# Shaping a nanobody against a DUF2007 protein

The target is a DUF2007 domain-containing protein from Alphaproteobacteria, and the sequence used may be a single domain of it.

Target sequence: MIEVLRTNDPVKLSYALSLLQDAGCEPFEADRFTASVEGSIGAIPRRILVPEEYAERAKRIVQELDEA

Starting nanobody (VHH): QVQLVETGGGLVQAGGSLRLSCVASGGTSNIVAVGWFRQAPGKERDFVAGITMRSGGTYYQDSVKGRFTISRDNAKNTVYLQMNSLKPEDTAVYYCKALVQDEYDPDRYTSVWGRGTLVTVSS

Modelled complex:
Amino acid sequence: MIEVLRTNDPVKLSYALSLLQDAGCEPFEADRFTASVEGSIGAIPRRILVPEEYAERAKRIVQELDEA
Amino acid sequence: QVQLVETGGGLVQAGGSLRLSCVASGGTSNIVAVGWFRQAPGKERDFVAGITMRSGGTYYQDSVKGRFTISRDNAKNTVYLQMNSLKPEDTAVYYCKALVQDEYDPDRYTSVWGRGTLVTVSS
């Protein structure tokens, strides 16, 4: 499993997860049950992992999400 | 080639409503997602709302959730942003962006931006 996104932004995380699922990248969200005692500010970022065979496609999708 | 045109911007009083349209042309079947972004003067361009074209999932920035609705009309190749309960803080140039899968390389994606439409919310 290869990490393709790490973010504290829950909207970006949900959007990226849906795009990666739609593209067939078989994404997995790590750390989704991590408790945050400080209201998520400065908490451990949530991550999306994909199988190695989809890593390049997934990275390109995430790269386009970061373009603002 | 995919091209995007935003329409529907204008001047509106606080509490009012506007509906933005993002009309796509070209290889529209290759569009996998459409998002709305906005840029206020002196600020970075920020995500507002997005829709995934295959699954139809919708995603909203917290500051607009409950006030804005993203939707699509595939027959017209149009994505809408219905903006209700507008506030002066919503004043910005609004851009639509399409994530496009390459016609020949299914692992290649590009972004296409519209030119933007100005929304001004007066108090």

The site lies mainly on two helical stretches of the target, V11 to A23 and E56 to L65, followed by the tail residues E67 and A68. Numbering is sequential along each chain, without an antibody numbering scheme.

Nothing here is measured: every structure and every effect on binding is a prediction. Each round makes substitutions in the reference, the best nanobody so far.

## 1. A33L

Does A33L help binding, hurt it or make no difference?

It is predicted to hurt. The binder's A33, in CDR1, packs against target L19, whereas the leucine variant has no reliable pose. The spot may be too tight for a larger, branched side chain.

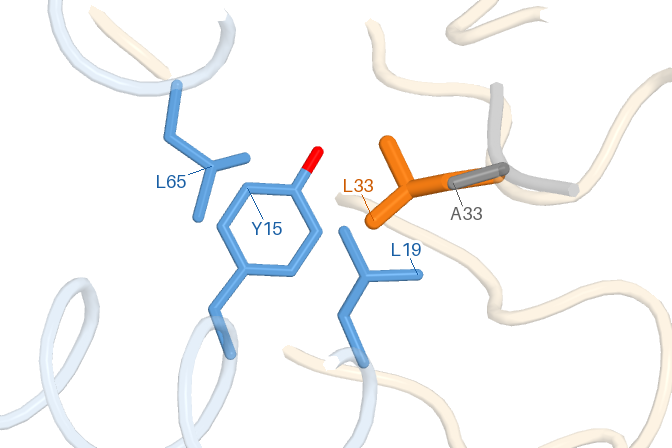
A33L near target Y15, L19 and L65, with the old side chain gray, the new one orange and target residues blue. Here and below, any dashes link polar atoms that lie close in one sampled model; some don't hold up in repeat predictions, and the text doesn't count them.

## 2. G35P and T52Y

How does the G35P and T52Y variant compare with the reference in affinity?

It is predicted to fall far short. In the binder, G35 of CDR1 grazes target Y15, and T52 of CDR2 rests on target Y15 and L19. The variant cannot be placed confidently. Proline may distort the backbone or tyrosine may crowd the helix, but their effects are not separable.

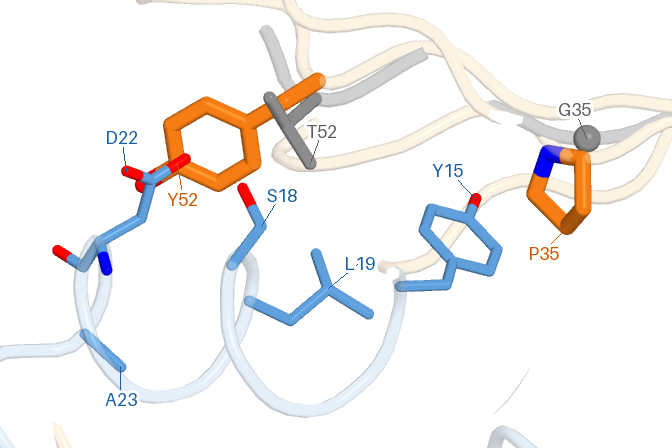
T52Y and G35P laid onto the earlier pose, with target Y15, S18, L19, D22 and A23.

## 3. D107G and Y109F

Say we put D107G and Y109F into CDR3. Gain, loss or no real change?

A predicted loss. The binder's D107 forms a salt bridge with target R57, while its Y109 packs on target R57 and I61. The substitutions remove a charge and a hydroxyl, and no dependable pose emerges. Either could be responsible.

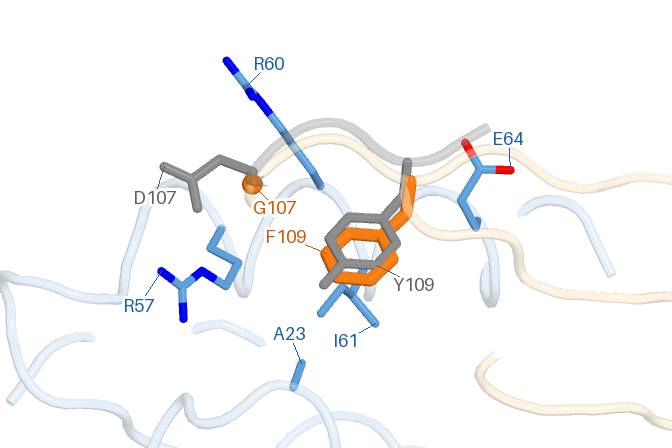
Y109F and D107G with target R57, R60, I61 and E64.

## 4. S111Q

What's the verdict on S111Q?

Unfavourable, with weaker binding predicted. The binder's S111, in CDR3, hydrogen-bonds to target E64 and E67, also using its backbone to reach E64. Glutamine leaves the pose uncertain. Although also polar, it is probably too long for such close bonding.

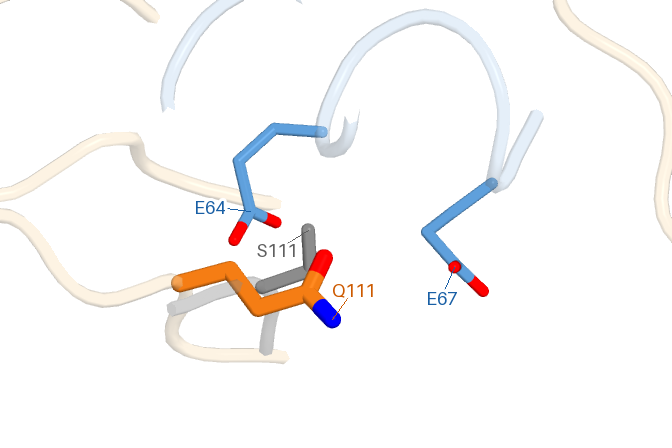
S111Q beside target E64 and E67.

## 5. G35L and S55L

Do G35L and S55L improve binding, or are they a liability?

Neither: the prediction is about level. The binder's L35 packs on target Y15, which glycine only brushes. In CDR2, L55 replaces serine's hydrogen bond to target D22 with packing and a backbone bond. Binder R54 and L99 also gain contacts, yet the added contact brings no clear benefit.

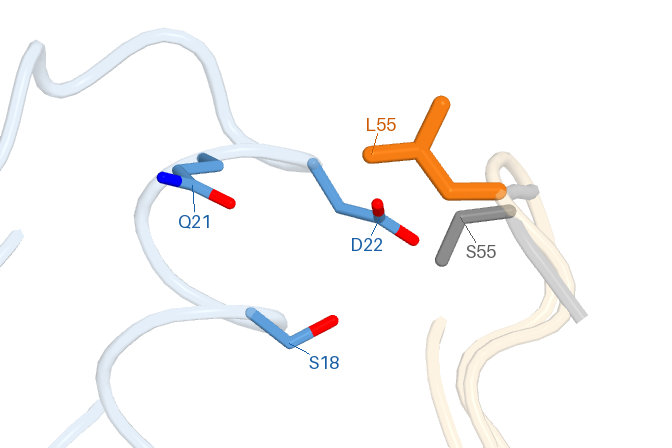
S55L beside target S18, Q21 and D22.

## 6. A33S and L99F

How would you rate A33S with L99F: helpful, harmful or neutral?

Neutral, as modelled. The binder's S33 only skims target Y15 and L19, while F99 in CDR3 extends leucine's packing on target E64 to R60 and I61. Binder K97 gains a salt bridge to target E64, but two backbone hydrogen bonds involving E64 disappear. The gains and losses may cancel.

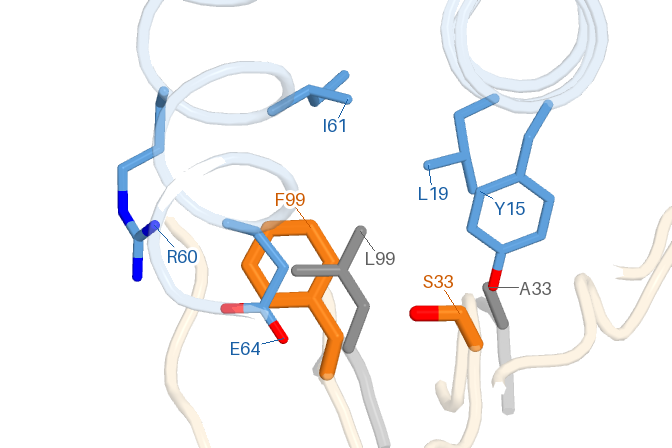
L99F and A33S with target Y15, L19, R60, I61 and E64.

## 7. K97A

Where does K97A stand against the reference?

Far below it in predicted affinity. The binder's K97, at the base of CDR3, hydrogen-bonds to the backbone of target E64 and E67. Alanine cannot supply these bonds, and the variant has no trustworthy pose. Lysine's long, positive side chain likely anchors the acidic end of this helix.

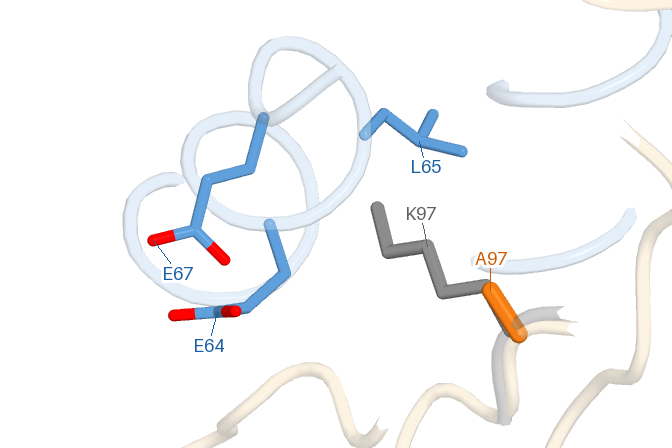
K97A laid onto the earlier pose, with target E64, L65 and E67.

## 8. A33S and D107N

Suppose we combine A33S with D107N. Does binding gain, lose or stay put?

It gains in the prediction, and this variant becomes the reference. The binder's residue 33 shifts its packing from target L19 to Y15. N107 trades the salt bridge with target R57 for a hydrogen bond, packs on E56 as well as R57, and bonds through the backbone with R60. Binder P106 adds a backbone bond to target R57.

A neutral amide may sit better than aspartate beside the target's acidic E56, though neither substitution is tested alone.

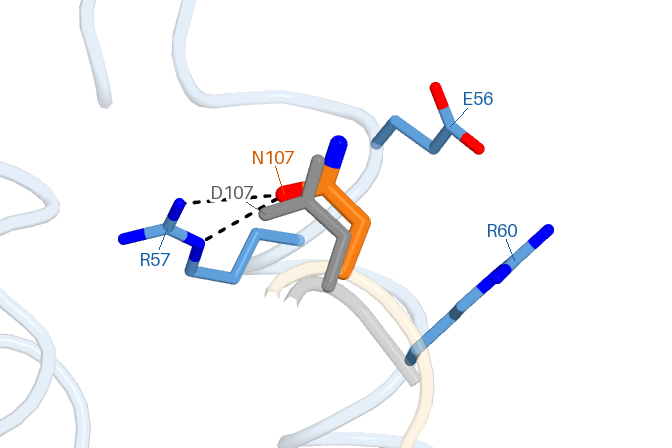
D107N with target E56, R57 and R60.

## 9. G35R and Y59R

What is the verdict on G35R with Y59R?

Unfavourable: modelled binding weakens. The binder's R35 reaches the backbone of target E64. In CDR2, however, Y59 packs on target S14, Y15 and S18 and hydrogen-bonds to S18, while R59 keeps only the Y15 contact. Binder K97 also loses its bond to the target E64 backbone. The missing ring may matter, as may competition between the two positive side chains near E64.

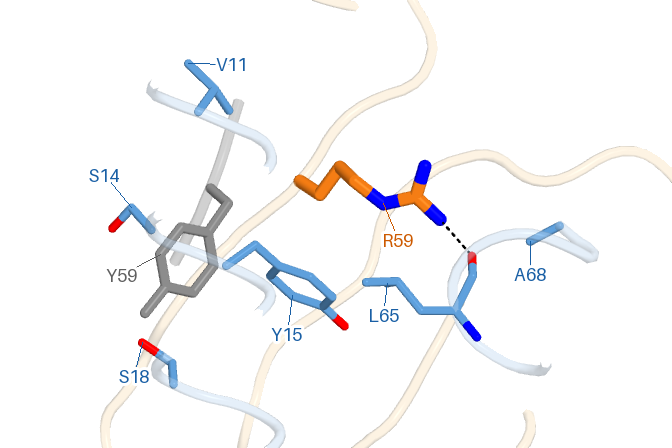
Y59R with target V11, S14, Y15 and S18.

## 10. T52L and K97E

Are T52L and K97E an improvement or a liability?

A large predicted liability, with no convincing pose. Leucine enlarges the binder residue lying on target Y15 and L19. Glutamate puts a negative charge where lysine bonds to the backbone of target E64 and E67. Round 7 suggests that losing lysine could be enough, so leucine's share is unknown.

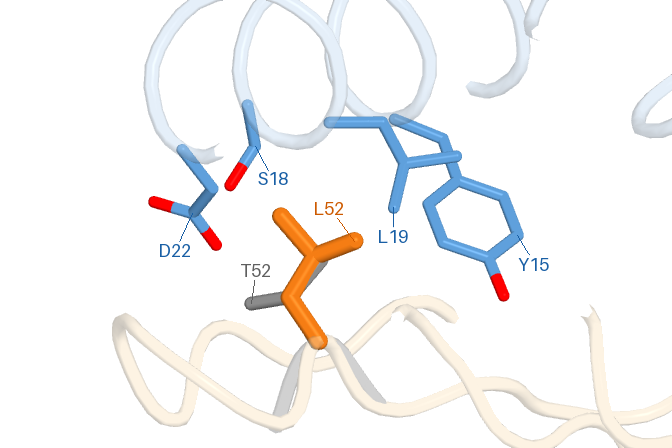
T52L laid onto the earlier pose, with target Y15, S18, L19 and D22.

## 11. D105E and S111E

Do D105E and S111E help, hurt or leave binding alone?

They are expected to hurt, and the pose shifts. In the binder's CDR3, D105 has a salt bridge to target R60, but E105 makes no steady contact. E111 pairs with R60 instead, giving up serine's hydrogen bonds to target E64 and sitting close to its like charge. That repulsion plausibly contributes.

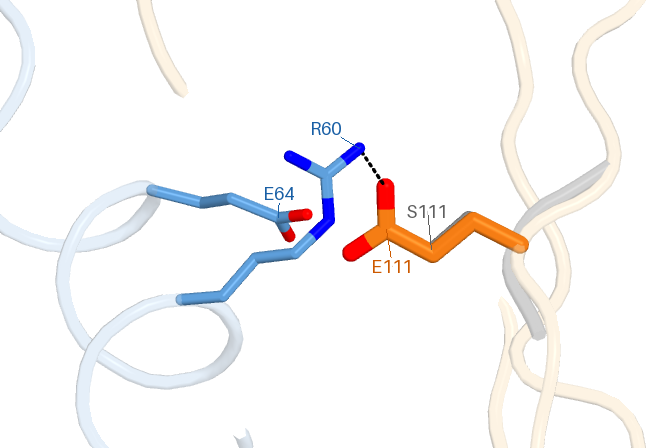
S111E with target R60 and E64, the old binder laid onto the new pose.

## 12. G35D and S111R

How does the variant with G35D and S111R measure up?

Its predicted affinity falls short of the reference, and it binds in a different pose. The binder's D35 leaves target Y15 for a hydrogen bond to target Y54 and a salt bridge with R57. Binder R111 pairs with target E26 in place of serine's bonds to E64. These salt bridges belong to another arrangement and do not reinforce the original one.

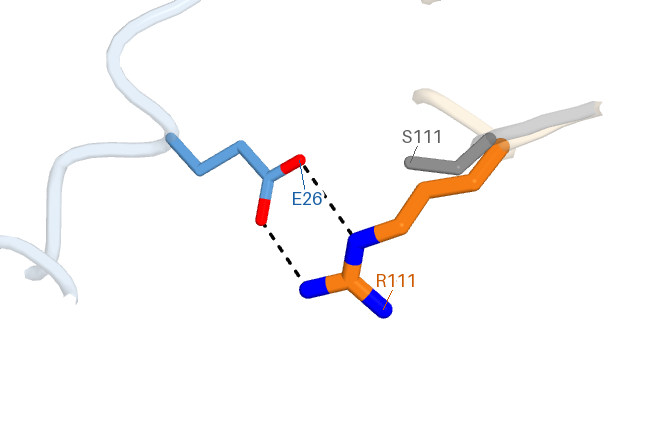
S111R with target E26, the old binder laid onto the new pose.

## 13. V34I

Say we introduce V34I. Gain, loss or no real change?

A large predicted loss, with no reliable pose. The binder's V34, in CDR1, has only marginal contact with target Y15, so the contacts do not explain this. The extra carbon might disturb packing inside the nanobody.

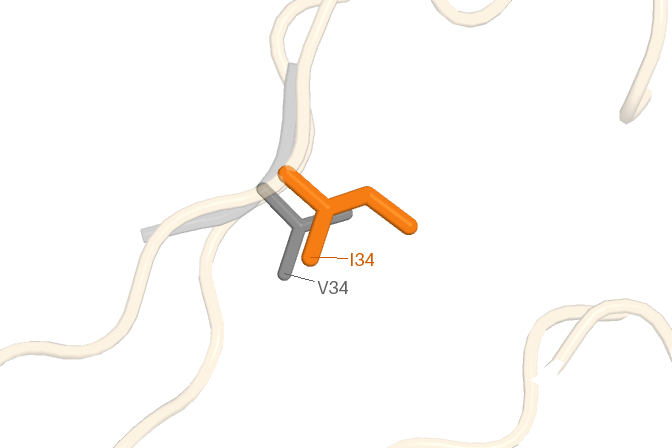
V34I, with no target residue close enough to be drawn.

## 14. I51P and Y59L

What's the verdict on I51P with Y59L?

Strongly unfavourable in the prediction, and the pose is unresolved. The binder's I51 hardly meets target Y15, but proline could disrupt the strand leading into CDR2. Leucine at 59 lacks the ring and hydroxyl that engage target S14, Y15 and S18. Either change could do the damage.

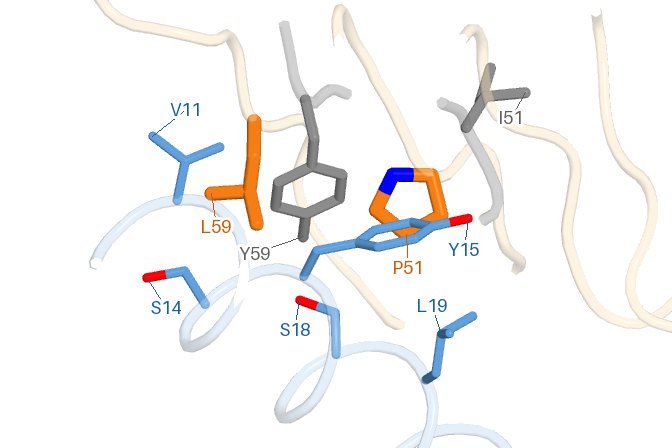
Y59L and I51P with target V11, S14, Y15, S18 and L19.

## 15. S55Y and Y59F

Do S55Y and Y59F improve binding or weaken it?

Neither, as computed. The binder's Y55 packs on target D22 in place of serine's hydrogen bonds to S18 and D22. Binder F59 loses the bond to target S18 but still packs on S14, Y15 and S18. This suggests that the ring at 59 matters more than its hydroxyl.

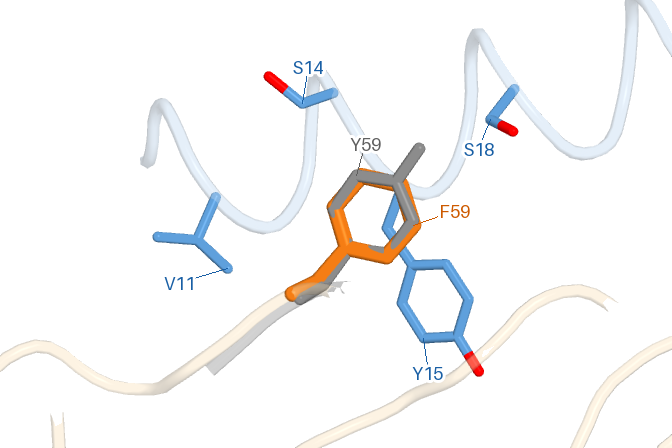
Y59F with target V11, S14, Y15 and S18.

## 16. I51F and R108Y

How do I51F and R108Y rate: helpful, harmful or neutral?

Helpful, by prediction, and both enter the reference. The binder's residue 51 stays at the fringe of target Y15. In CDR3, R108 scarcely reaches target R60, whereas Y108 packs on it, and binder Y109 now does too. Replacing a like charge with a ring that can lie against arginine is a plausible cause, although F51 may contribute.

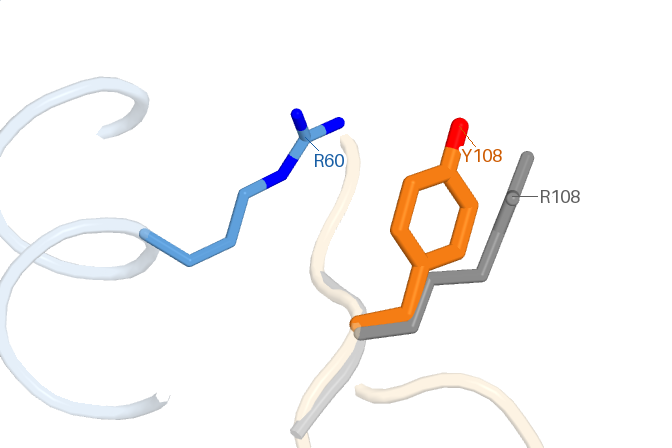
R108Y beside target R60.

## 17. Y108I and T110Q

How does Y108I with T110Q compare with the reference?

It falls short in predicted affinity. The binder's I108 retains only a glancing contact with target R60. Its CDR3 neighbour T110 brushes target R60 and E64, and Q110 brushes only E64. The lost ring packing fits the decline, but glutamine's effect is not isolated.

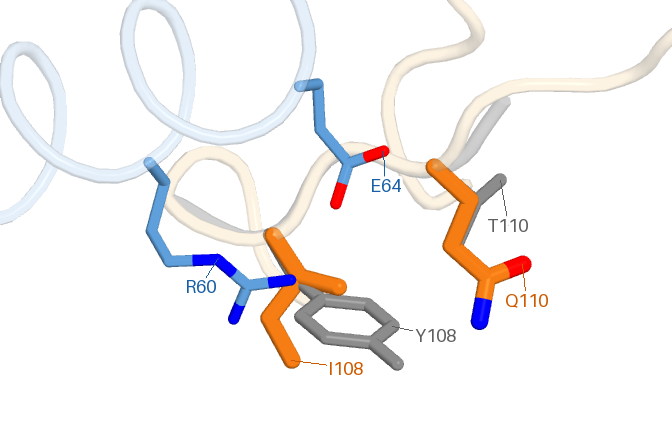
T110Q and Y108I with target R60 and E64.

## 18. G35F and N107V

Suppose we make G35F and N107V. Is that a gain, a loss or neither?

A large loss in the model, with a different pose. The binder's F35 packs on target L19, D22 and A23, away from glycine's light contact with Y15. Binder V107 lies by target P10, V11 and S14, far from asparagine's partner R57. Added bulk at 35 or the missing amide at 107 may unseat the original arrangement.

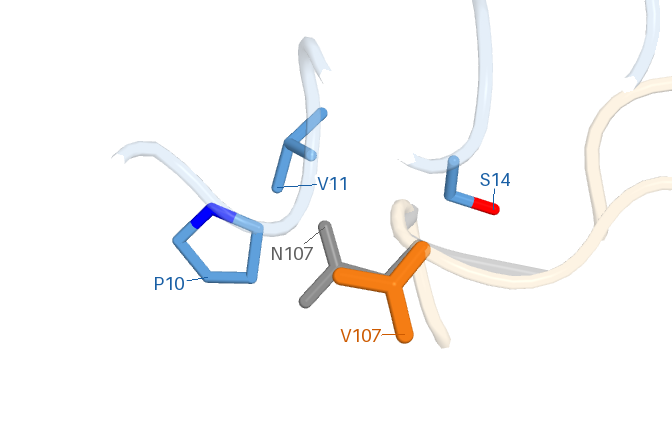
N107V with target P10, V11 and S14, the old binder laid onto the new pose.

## 19. V32A

And the verdict on V32A?

Favourable: predicted binding improves, and the substitution is kept. The binder's residue 32, in CDR1, only grazes target L19 as either valine or alanine. The gains appear elsewhere, as binder S33 packs on target L19 and N107 on target E56. The smaller side chain may let the loops settle closer.

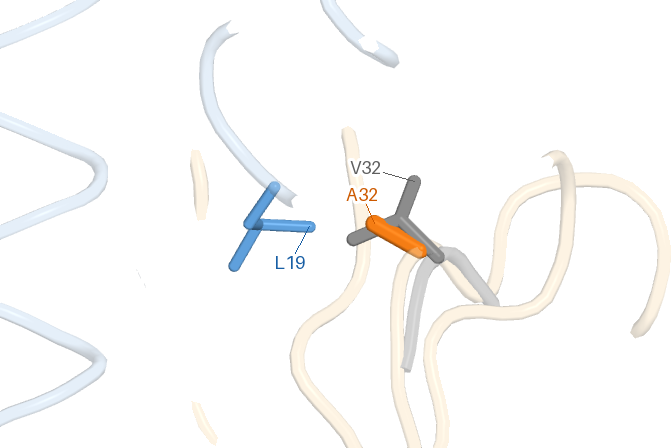
V32A near target L19.

## The resulting design

The best design carries V32A, A33S, I51F, D107N and R108Y. It is predicted to bind far better than the start, with a confidently modelled interface.

Final sequence: QVQLVETGGGLVQAGGSLRLSCVASGGTSNIASVGWFRQAPGKERDFVAGFTMRSGGTYYQDSVKGRFTISRDNAKNTVYLQMNSLKPEDTAVYYCKALVQDEYDPNYYTSVWGRGTLVTVSS

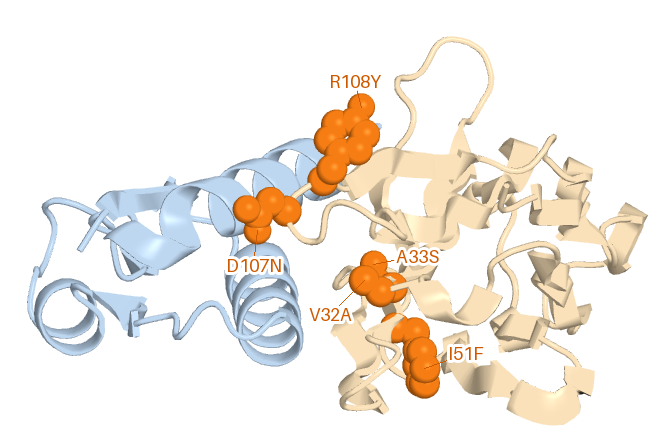
The final complex, with the target pale blue, the binder pale orange and side chains that differ from the start as orange spheres.

## What this target wants

On the target's Y15 and L19, the predictions favour small binder residues at 32 and 33, with T52 alongside and an aromatic ring at 59 covering target S14, Y15 and S18. Binder position 55 appears permissive.

Around target E56, R57, R60 and I61, they favour a neutral amide at binder 107 and aromatic rings at 108 and 109, although that evidence comes from paired substitutions. At target E64 and E67, they favour the binder's long, positive K97 and short, polar S111, with L99 packing nearby. Binder framework residues complete the surface: F47 meets target Y15, while F37, R45 and W113 meet target A68.

The predictions argue against losing the binder's K97, lengthening S111, or placing leucine at 33 or isoleucine at 34. Variants with proline at 35 or 51, a larger residue at 52, or a charge or ring at 35 also fare poorly, though each includes a second substitution.